# Designing a minibinder against a DUF4364 protein

This site on a DUF4364 domain-containing protein from an Oscillospiraceae bacterium posed a problem of mixed chemistry. Its largely helical surface set leucine and isoleucine among threonines and charged groups, so a binder had to cover nonpolar atoms without stranding polar ones.

Target sequence: MEKDALSAGVSKVGGLFSTAEIKILVCYILSALNAPVPGRMLADVLHYEGIANCFEVNDAIAALCESGHLKPADEKDDTYVITDNGRQIADTLKTTLPLTVKDRAYKAALKMVSRFRNAKESITEISHEDGKTYITCSATDNGKPFMSVKLLVADEEQALFIKNRFLNDRSIYSEIIELLTKPDKK

Starting 69-residue minibinder: SDLDPGSPAGRILRRRYRAAIRPLLRSVGYEPDEVERRADEELARARDGSPALRRFLENNPEVRAEVAQ

Structure prediction before any mutation:
């Protein structure tokens, strides 16, 4: 007990899975997402889910790149894509991992990838006018706004709550458009 | 299931599948004794008619031919 939990917070997450299991899980996640993924995002996701610490994840990514299971993406230095070899690992060895671990990790990673994309495809701005606080959330297409929602809010905490709601759920913009363009049935 | 595990064809299929997954287990860093244990566990999990064995046959025509003889 003393040896395990009393040191740094990093020791609370880690050692639950072998290096090989973490490599298989990373291949599984990237294969299922089928998109370039930042290495930091993978480390954050697996840490938050209590599966692996950042050292374990970064070590696995580096080893998988060396072995040809992953490669750096052309877009950014710190993003990775799965190779055909990595897909083979995922497809063949995924059953060596508990289903609940795979499902939790995949769902968390999908949510973070969606948030990453939403942050690139939206502009949010908190403004203060005449002692009042406003939040403006804009949906963009290649950096050009095509829809903006400006709301009077009680304070900056409510502004941040609304900001995060739009970043976490891109369907809100579609739902607003749908509501405004539907024929009135009542 | 494609093949009965007790049949000659089923034994060939499982032997080939084990041989295919052993290098994959090595590539992610398992030591030799762990490779054999993990391969045994995977074969036990991949029972007759499993999606894993079926997909293995689909992706490996030379194995499919050997199993057919």
């Amino acid at each position: 007990m003393e040896k395990d939990a009393l040191s740094a917070g990093v020791s609370k997450v880690g050692g639950l899975f072998s290096t090989a299991e973490i490599k298989i899980l990373v291949c599984y996640i990237l294969s299922a997402l089928n998109a370039p993924v930042p290495g930091r995002m993978l480390a954050d996701v697996l840490h938050y889910e209590g599966i692996a610490n950042c050292f374990e994840v970064n070590d696995a990514i580096a080893a998988l790149c060396e072995s040809g299971h992953l490669k750096p993406a052309d877009e950014k230095d710190d993003t990775y894509v799965i190779t055909d070899n990595g897909r083979q690992i995922a497809d063949t060895l995924k059953t060596t991992l508990p289903l609940t671990v795979k499902d939790r990790a995949y769902k968390a990673a999908l949510k973070m990838v969606s948030r990453f994309r939403n942050a690139k495809e939206s502009i949010t701005e908190i403004s203060h006018e005449d002692g009042k606080t406003y939040i403006t959330c804009s949906a963009t297409d290649n950096g050009k706004p095509f829809m903006s929602v400006k709301l009077l809010v009680a304070d900056e905490e409510q502004a941040l709550f609304i900001k995060n709601r739009f970043l976490n759920d891109r369907s809100i913009y579609s739902e607003i458009i749908e509501l405004l363009t539907k024929p009135d049935k009542k | 299931s494609d093949l009965d595990p007790g049949s000659p064809a089923g034994r060939i299929l499982r032997r080939r599948y084990r041989a295919a997954i052993r290098p994959l287990l090595r590539s992610v860093g398992y030591e030799p004794d762990e490779v054999e244990r993990r391969a045994d566990e995977e074969l036990a999990r991949a029972r007759d008619g499993s999606p894993a064995l079926r997909r293995f046959l689909e992706n490996n025509p030379e194995v499919r031919a050997e199993v057919a003889q």

All structures here, and all gains, losses and ties, came from computation rather than measurement. Each step mutated the parent sequence, the best design up to that point.

## 1. Position 28

Alanine in place of binder Val28 greatly reduced predicted binding and was discarded. From the first helix, valine had nestled among target Ala20, Lys23, Ile24 and Ile89, its backbone hydrogen-bonding to Lys23. The variant had no reliable docked structure, suggesting that a methyl group was too small for this patch.

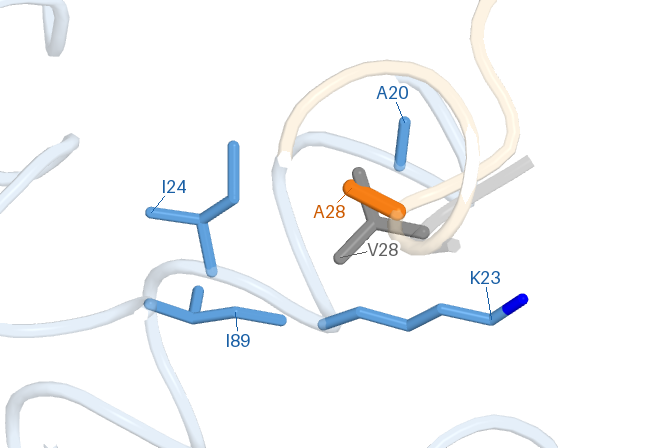
Alanine in place of Val28 near target Ala20, Lys23, Ile24 and Ile89, with the old side chain gray, the new one orange and the target blue. Dashes in these pictures mark polar contacts in a single prediction; only those that persist from model to model count as bonds in the text.

## 2. Position 52

Glycine in place of binder Ala52 greatly improved predicted binding and entered the parent sequence. Alanine, in the third helix, had made no lasting target contact. Glycine formed a backbone-to-backbone hydrogen bond with target Asp91, which binder Pro51 now also touched. Removing the methyl probably let the main chains approach.

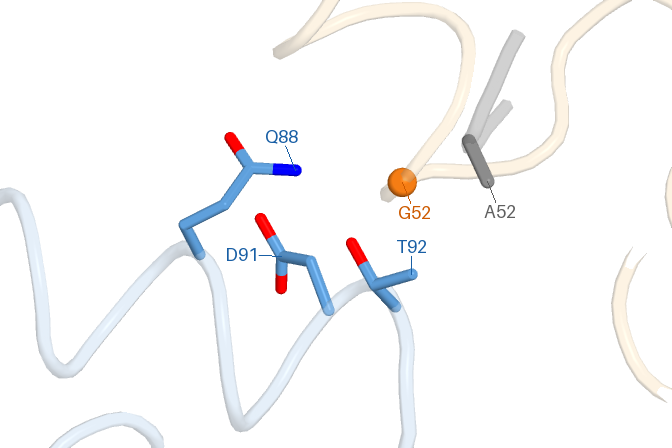
Glycine in place of Ala52 near target Gln88, Asp91 and Thr92, with the old binder overlaid on the new pose.

## 3. Position 38

Alanine in place of binder Arg38 was expected to hurt badly and was dropped. This second-helix arginine had formed a salt bridge with target Glu21 in the starting design, but only grazed target Thr96 in the parent sequence. Alanine reached neither. Binder Glu42 lost its hydrogen bond to target Thr95, while binder Ser27 gained one to target His69. These shifts did not readily explain so large a penalty.

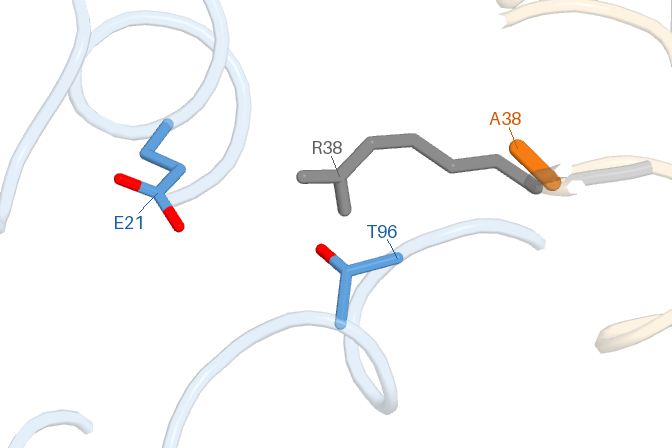
Alanine in place of Arg38 near target Glu21 and Thr96.

## 4. Position 28

Proline in place of binder Val28 was predicted to destabilize the complex severely, so valine stayed. No credible binding arrangement remained. Proline lacks a backbone NH and may have distorted the helix; like alanine, it probably could not reproduce valine's branched fit against target Ile24 and Ile89.

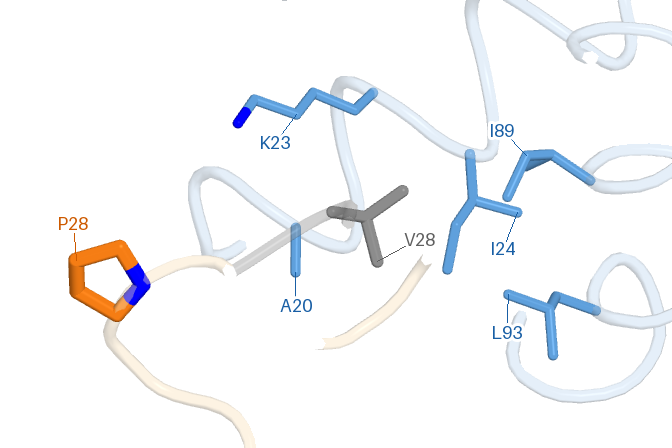
Proline in place of Val28, overlaid on the earlier pose near target Ala20, Lys23, Ile24, Ile89 and Leu93.

## 5. Position 45

Histidine in place of binder Arg45 was expected to give a stronger binder and was kept. This second-helix position still rested against target Thr95 but gave up its hydrogen bond. Elsewhere, binder Tyr17 met target Thr92, binder Ser27 hydrogen-bonded to target His69, and binder Glu42 to the backbone of target Lys94. A shorter, mostly neutral side chain may have let its neighbors settle closer.

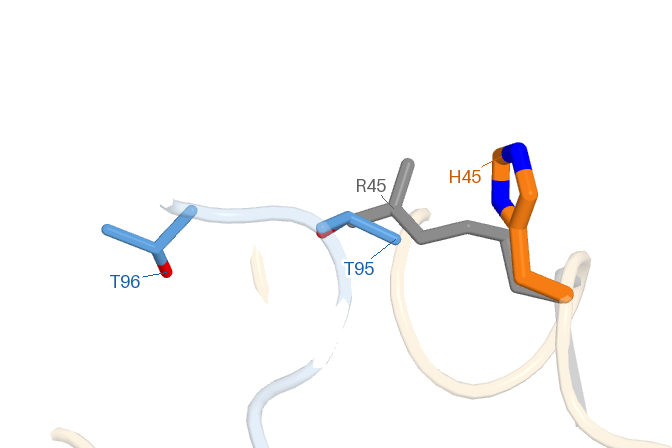
Histidine in place of Arg45 near target Thr95 and Thr96.

## 6. Position 51

With glutamine in place of binder Pro51, predicted binding fell sharply, and proline was retained. Its ring had lain against target Asp91, whereas glutamine found no steady partner. Binder Tyr17 and Glu42 lost contacts, and binder Arg55 came near the like-charged target Lys94, although binder Arg38 regained its salt bridge. Proline's rigidity may have positioned the third helix.

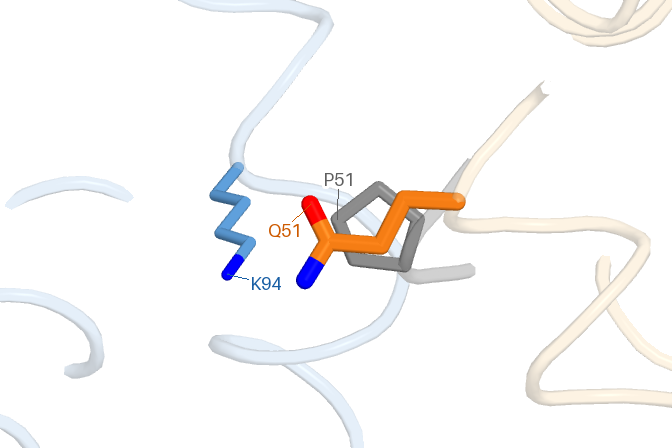
Glutamine in place of Pro51 near target Lys94, with the old binder overlaid on the new pose.

## 7. Positions 42, 46 and 51

Phenylalanine in place of binder Glu42, glycine in place of Ala46 and leucine in place of Pro51 together gave a far weaker predicted binder, which was set aside. Glu42 had lain along target Leu93, Lys94 and Thr95, hydrogen-bonding to the latter two, and Pro51 had touched target Asp91; Ala46 had no regular partner. The variant could not be docked with confidence, and no single mutation could be blamed.

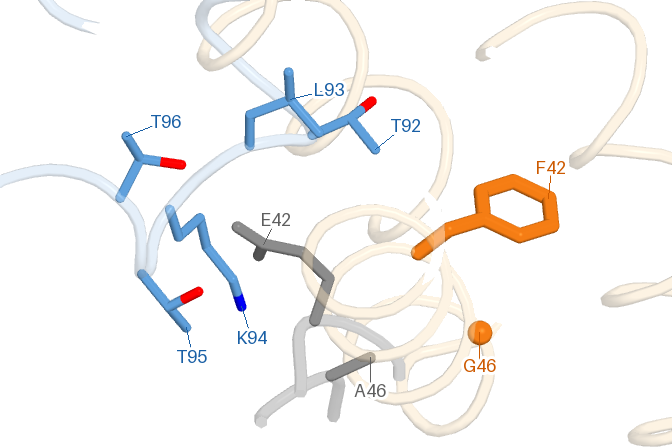
Phenylalanine in place of Glu42 and glycine in place of Ala46, overlaid on the earlier pose near target Thr92 through Thr96.

## 8. Position 30

Lysine in place of binder Tyr30 was expected to hurt greatly and was not kept. From the loop after the first helix, tyrosine had covered target Ala20. Lysine left the complex without a dependable structure, perhaps because a flexible, charged chain was a poor cover for a nonpolar spot.

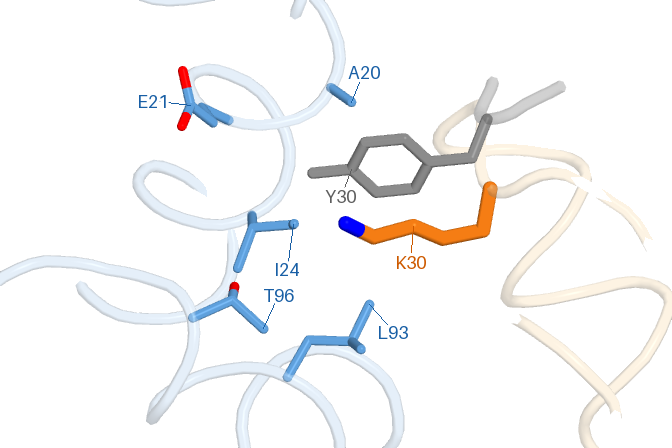
Lysine in place of Tyr30 near target Ala20, Glu21, Ile24, Leu93 and Thr96.

## 9. Position 46

Glycine in place of binder Ala46, this time alone, sharply reduced predicted binding and was rejected. Neither residue held a target contact from this loop. Yet binder Tyr17, Ser27 and Glu42 lost their respective contacts with target Thr92, His69 and Leu93, while binder Arg55 gained packing against target Asp91. The effect was presumably indirect, possibly through a looser loop.

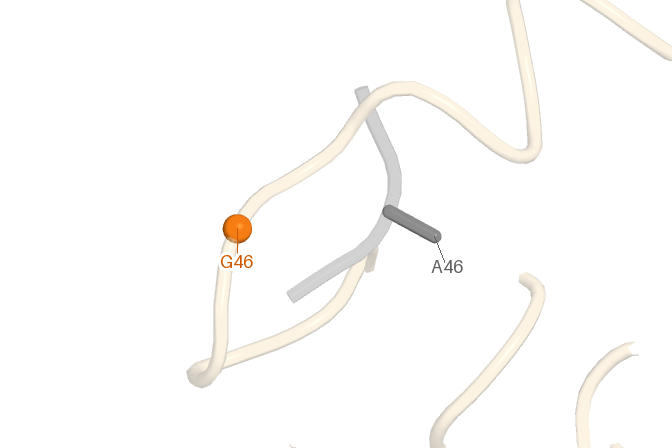
Glycine in place of Ala46, with the old binder overlaid on the new pose and no target residue close enough to draw.

## 10. Position 45

Glutamine in place of binder His45 left predicted binding essentially unchanged, and histidine stayed. Both leaned on target Thr95, suggesting that a medium-sized, largely uncharged side chain sufficed and the ring was dispensable.

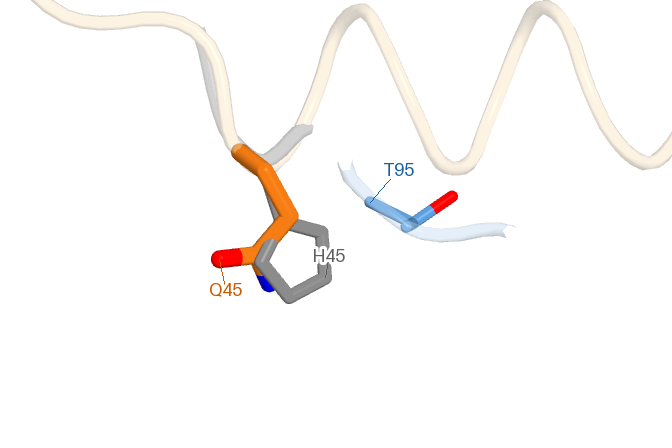
Glutamine in place of His45 beside target Thr95.

## 11. Position 20

Phenylalanine in place of binder Ala20 was expected to make little difference and was not adopted. Unlike alanine, the ring reached from the first helix to target Gln88, which also gained a hydrogen bond from the backbone of binder Gly52. Covering this polar side chain apparently offered little net benefit.

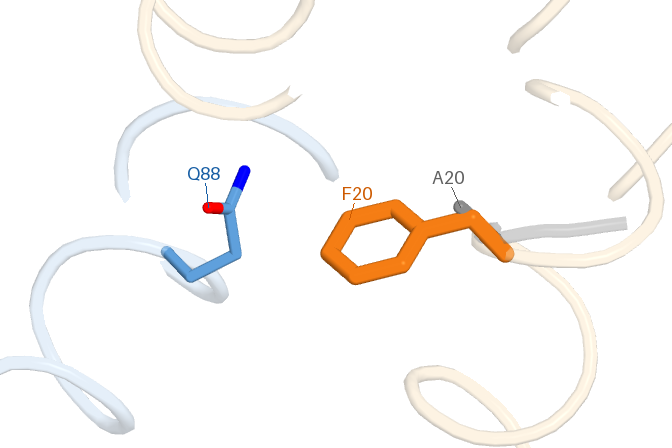
Phenylalanine in place of Ala20 beside target Gln88.

## 12. Position 55

Lysine in place of binder Arg55 was predicted to destabilize the complex greatly, so arginine remained. From the third helix, it had formed a salt bridge with target Asp91 and lain against target Arg87 and Gln88, despite sharing Arg87's charge. Lysine merely brushed Asp91, and binder Tyr17 and Glu42 lost contacts. Arginine's reach and flat guanidinium group seemed to matter beyond charge alone.

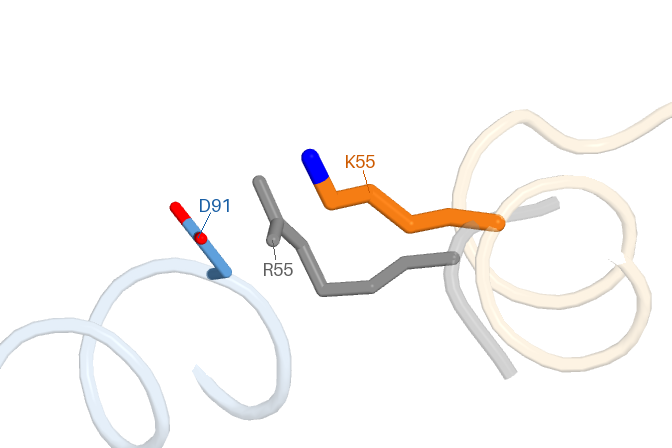
Lysine in place of Arg55 near target Asp91, with the old binder overlaid on the new pose.

## 13. Position 30

With histidine in place of binder Tyr30, a much weaker binder was expected, and the mutation was dropped. No trustworthy complex emerged. Taken with lysine, this suggested that the area around target Ala20 needed a larger, more hydrophobic ring.

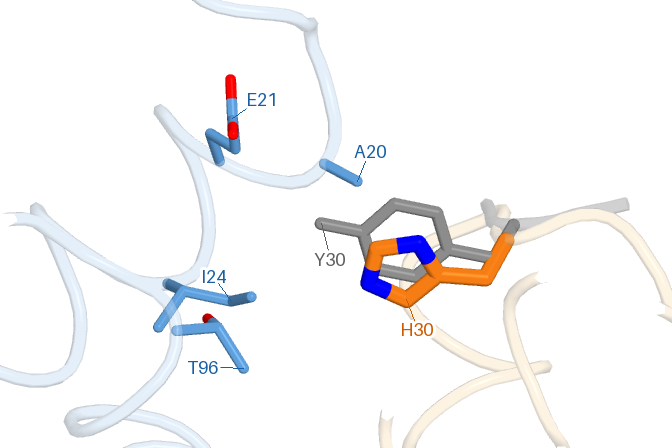
Histidine in place of Tyr30 near target Ala20, Glu21, Ile24 and Thr96.

## 14. Positions 42, 46 and 51

Serine in place of binder Glu42, tyrosine in place of Ala46 and serine in place of Pro51 greatly reduced predicted binding, and none was carried forward. Ser42 kept only a hydrogen bond to target Thr95, which Tyr46 now touched, and Ser51 lost hold of target Asp91. Binder Arg38 regained its salt bridge, but binder Gly52 lost its backbone bond, and binder Tyr17 and Arg55 lost packing. The losses fitted a displaced third helix, though the mutations' contributions could not be separated.

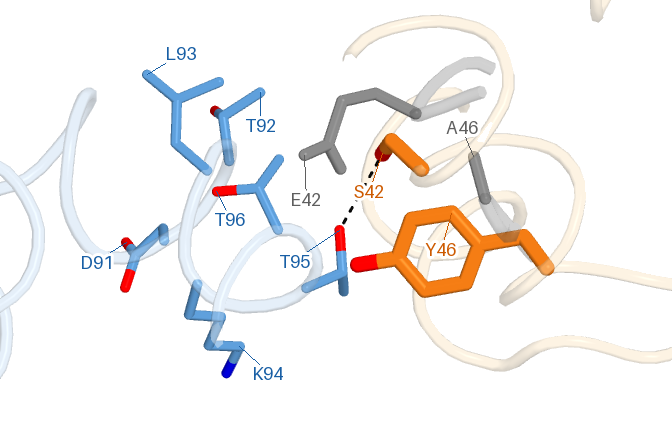
Serine in place of Glu42 and tyrosine in place of Ala46 near target Asp91 through Thr96.

## 15. Position 38

Tyrosine in place of binder Arg38 was expected to hurt severely and was discarded. The binder no longer docked convincingly, which arginine's light touch on target Thr96 did not explain. Since alanine had also fared badly, an intermittent pairing with target Glu21 may have mattered.

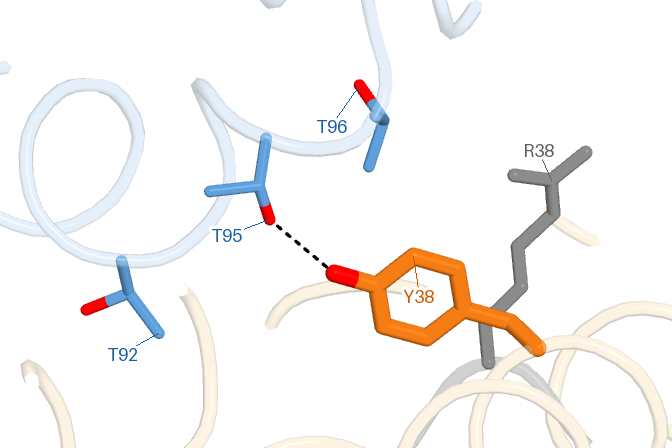
Tyrosine in place of Arg38 near target Thr92, Thr95 and Thr96.

## 16. Positions 27, 30 and 42

Alanine in place of binder Ser27, phenylalanine in place of Tyr30 and isoleucine in place of Glu42 improved predicted binding, and all were kept. Ala27 gave up the hydrogen bond to target His69, only skimming it and target Lys23. Phe30 extended its coverage from target Ala20 to Glu21 and Ile24. Ile42 traded glutamate's hydrogen bonds for nonpolar contact with target Leu93 and Thr96. Binder Arg38 paired with target Glu21 again, and the backbone of binder Val28 with target Lys23. Better hydrophobic burial plausibly outweighed the lost bonds, but the credit belonged to the set.

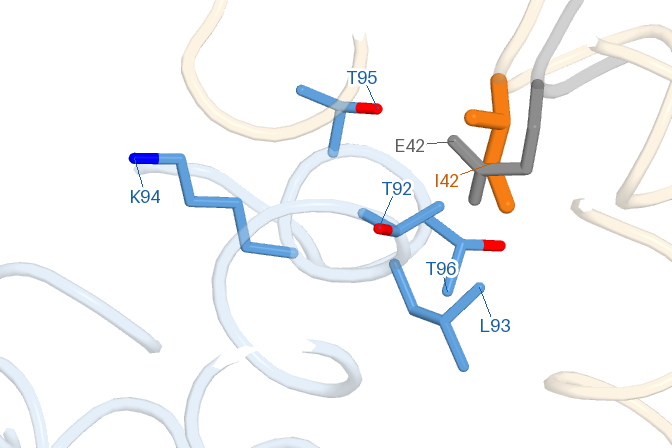
Isoleucine in place of Glu42 near target Thr92 through Thr96.

## What this target wants

The best design combined steps 2, 5 and 16 and was predicted to bind far better than the starting design.

Final sequence: SDLDPGSPAGRILRRRYRAAIRPLLRAVGFEPDEVERRADEILAHARDGSPGLRRFLENNPEVRAEVAQ

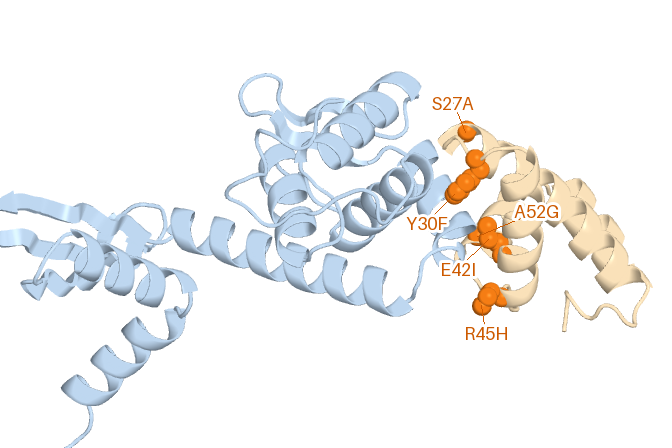
The final complex, with the target pale blue, the binder pale orange and side chains that differ from the start as orange spheres.

The predictions favored a hydrophobic center over target Ala20, Ile24, Ile89 and Leu93, with valine at binder position 28 and a large aromatic ring at 30. Binder Leu24 and Leu25 also lay there but were never varied, and Phe30 and Ile42 were supported only in combination with Ala27.

Around that center, they favored binder Pro51 and Gly52 close against target Asp91, Arg55 bridging target Asp84 and Asp91, Arg38 facing target Glu21, and histidine or glutamine at binder position 45 beside target Thr95.

They argued against alanine or proline at binder position 28, lysine or histidine at 30, glycine at 46, and replacing Pro51, Arg38 or Arg55, even with lysine in the last case. Added bulk at binder position 20 brought no predicted gain.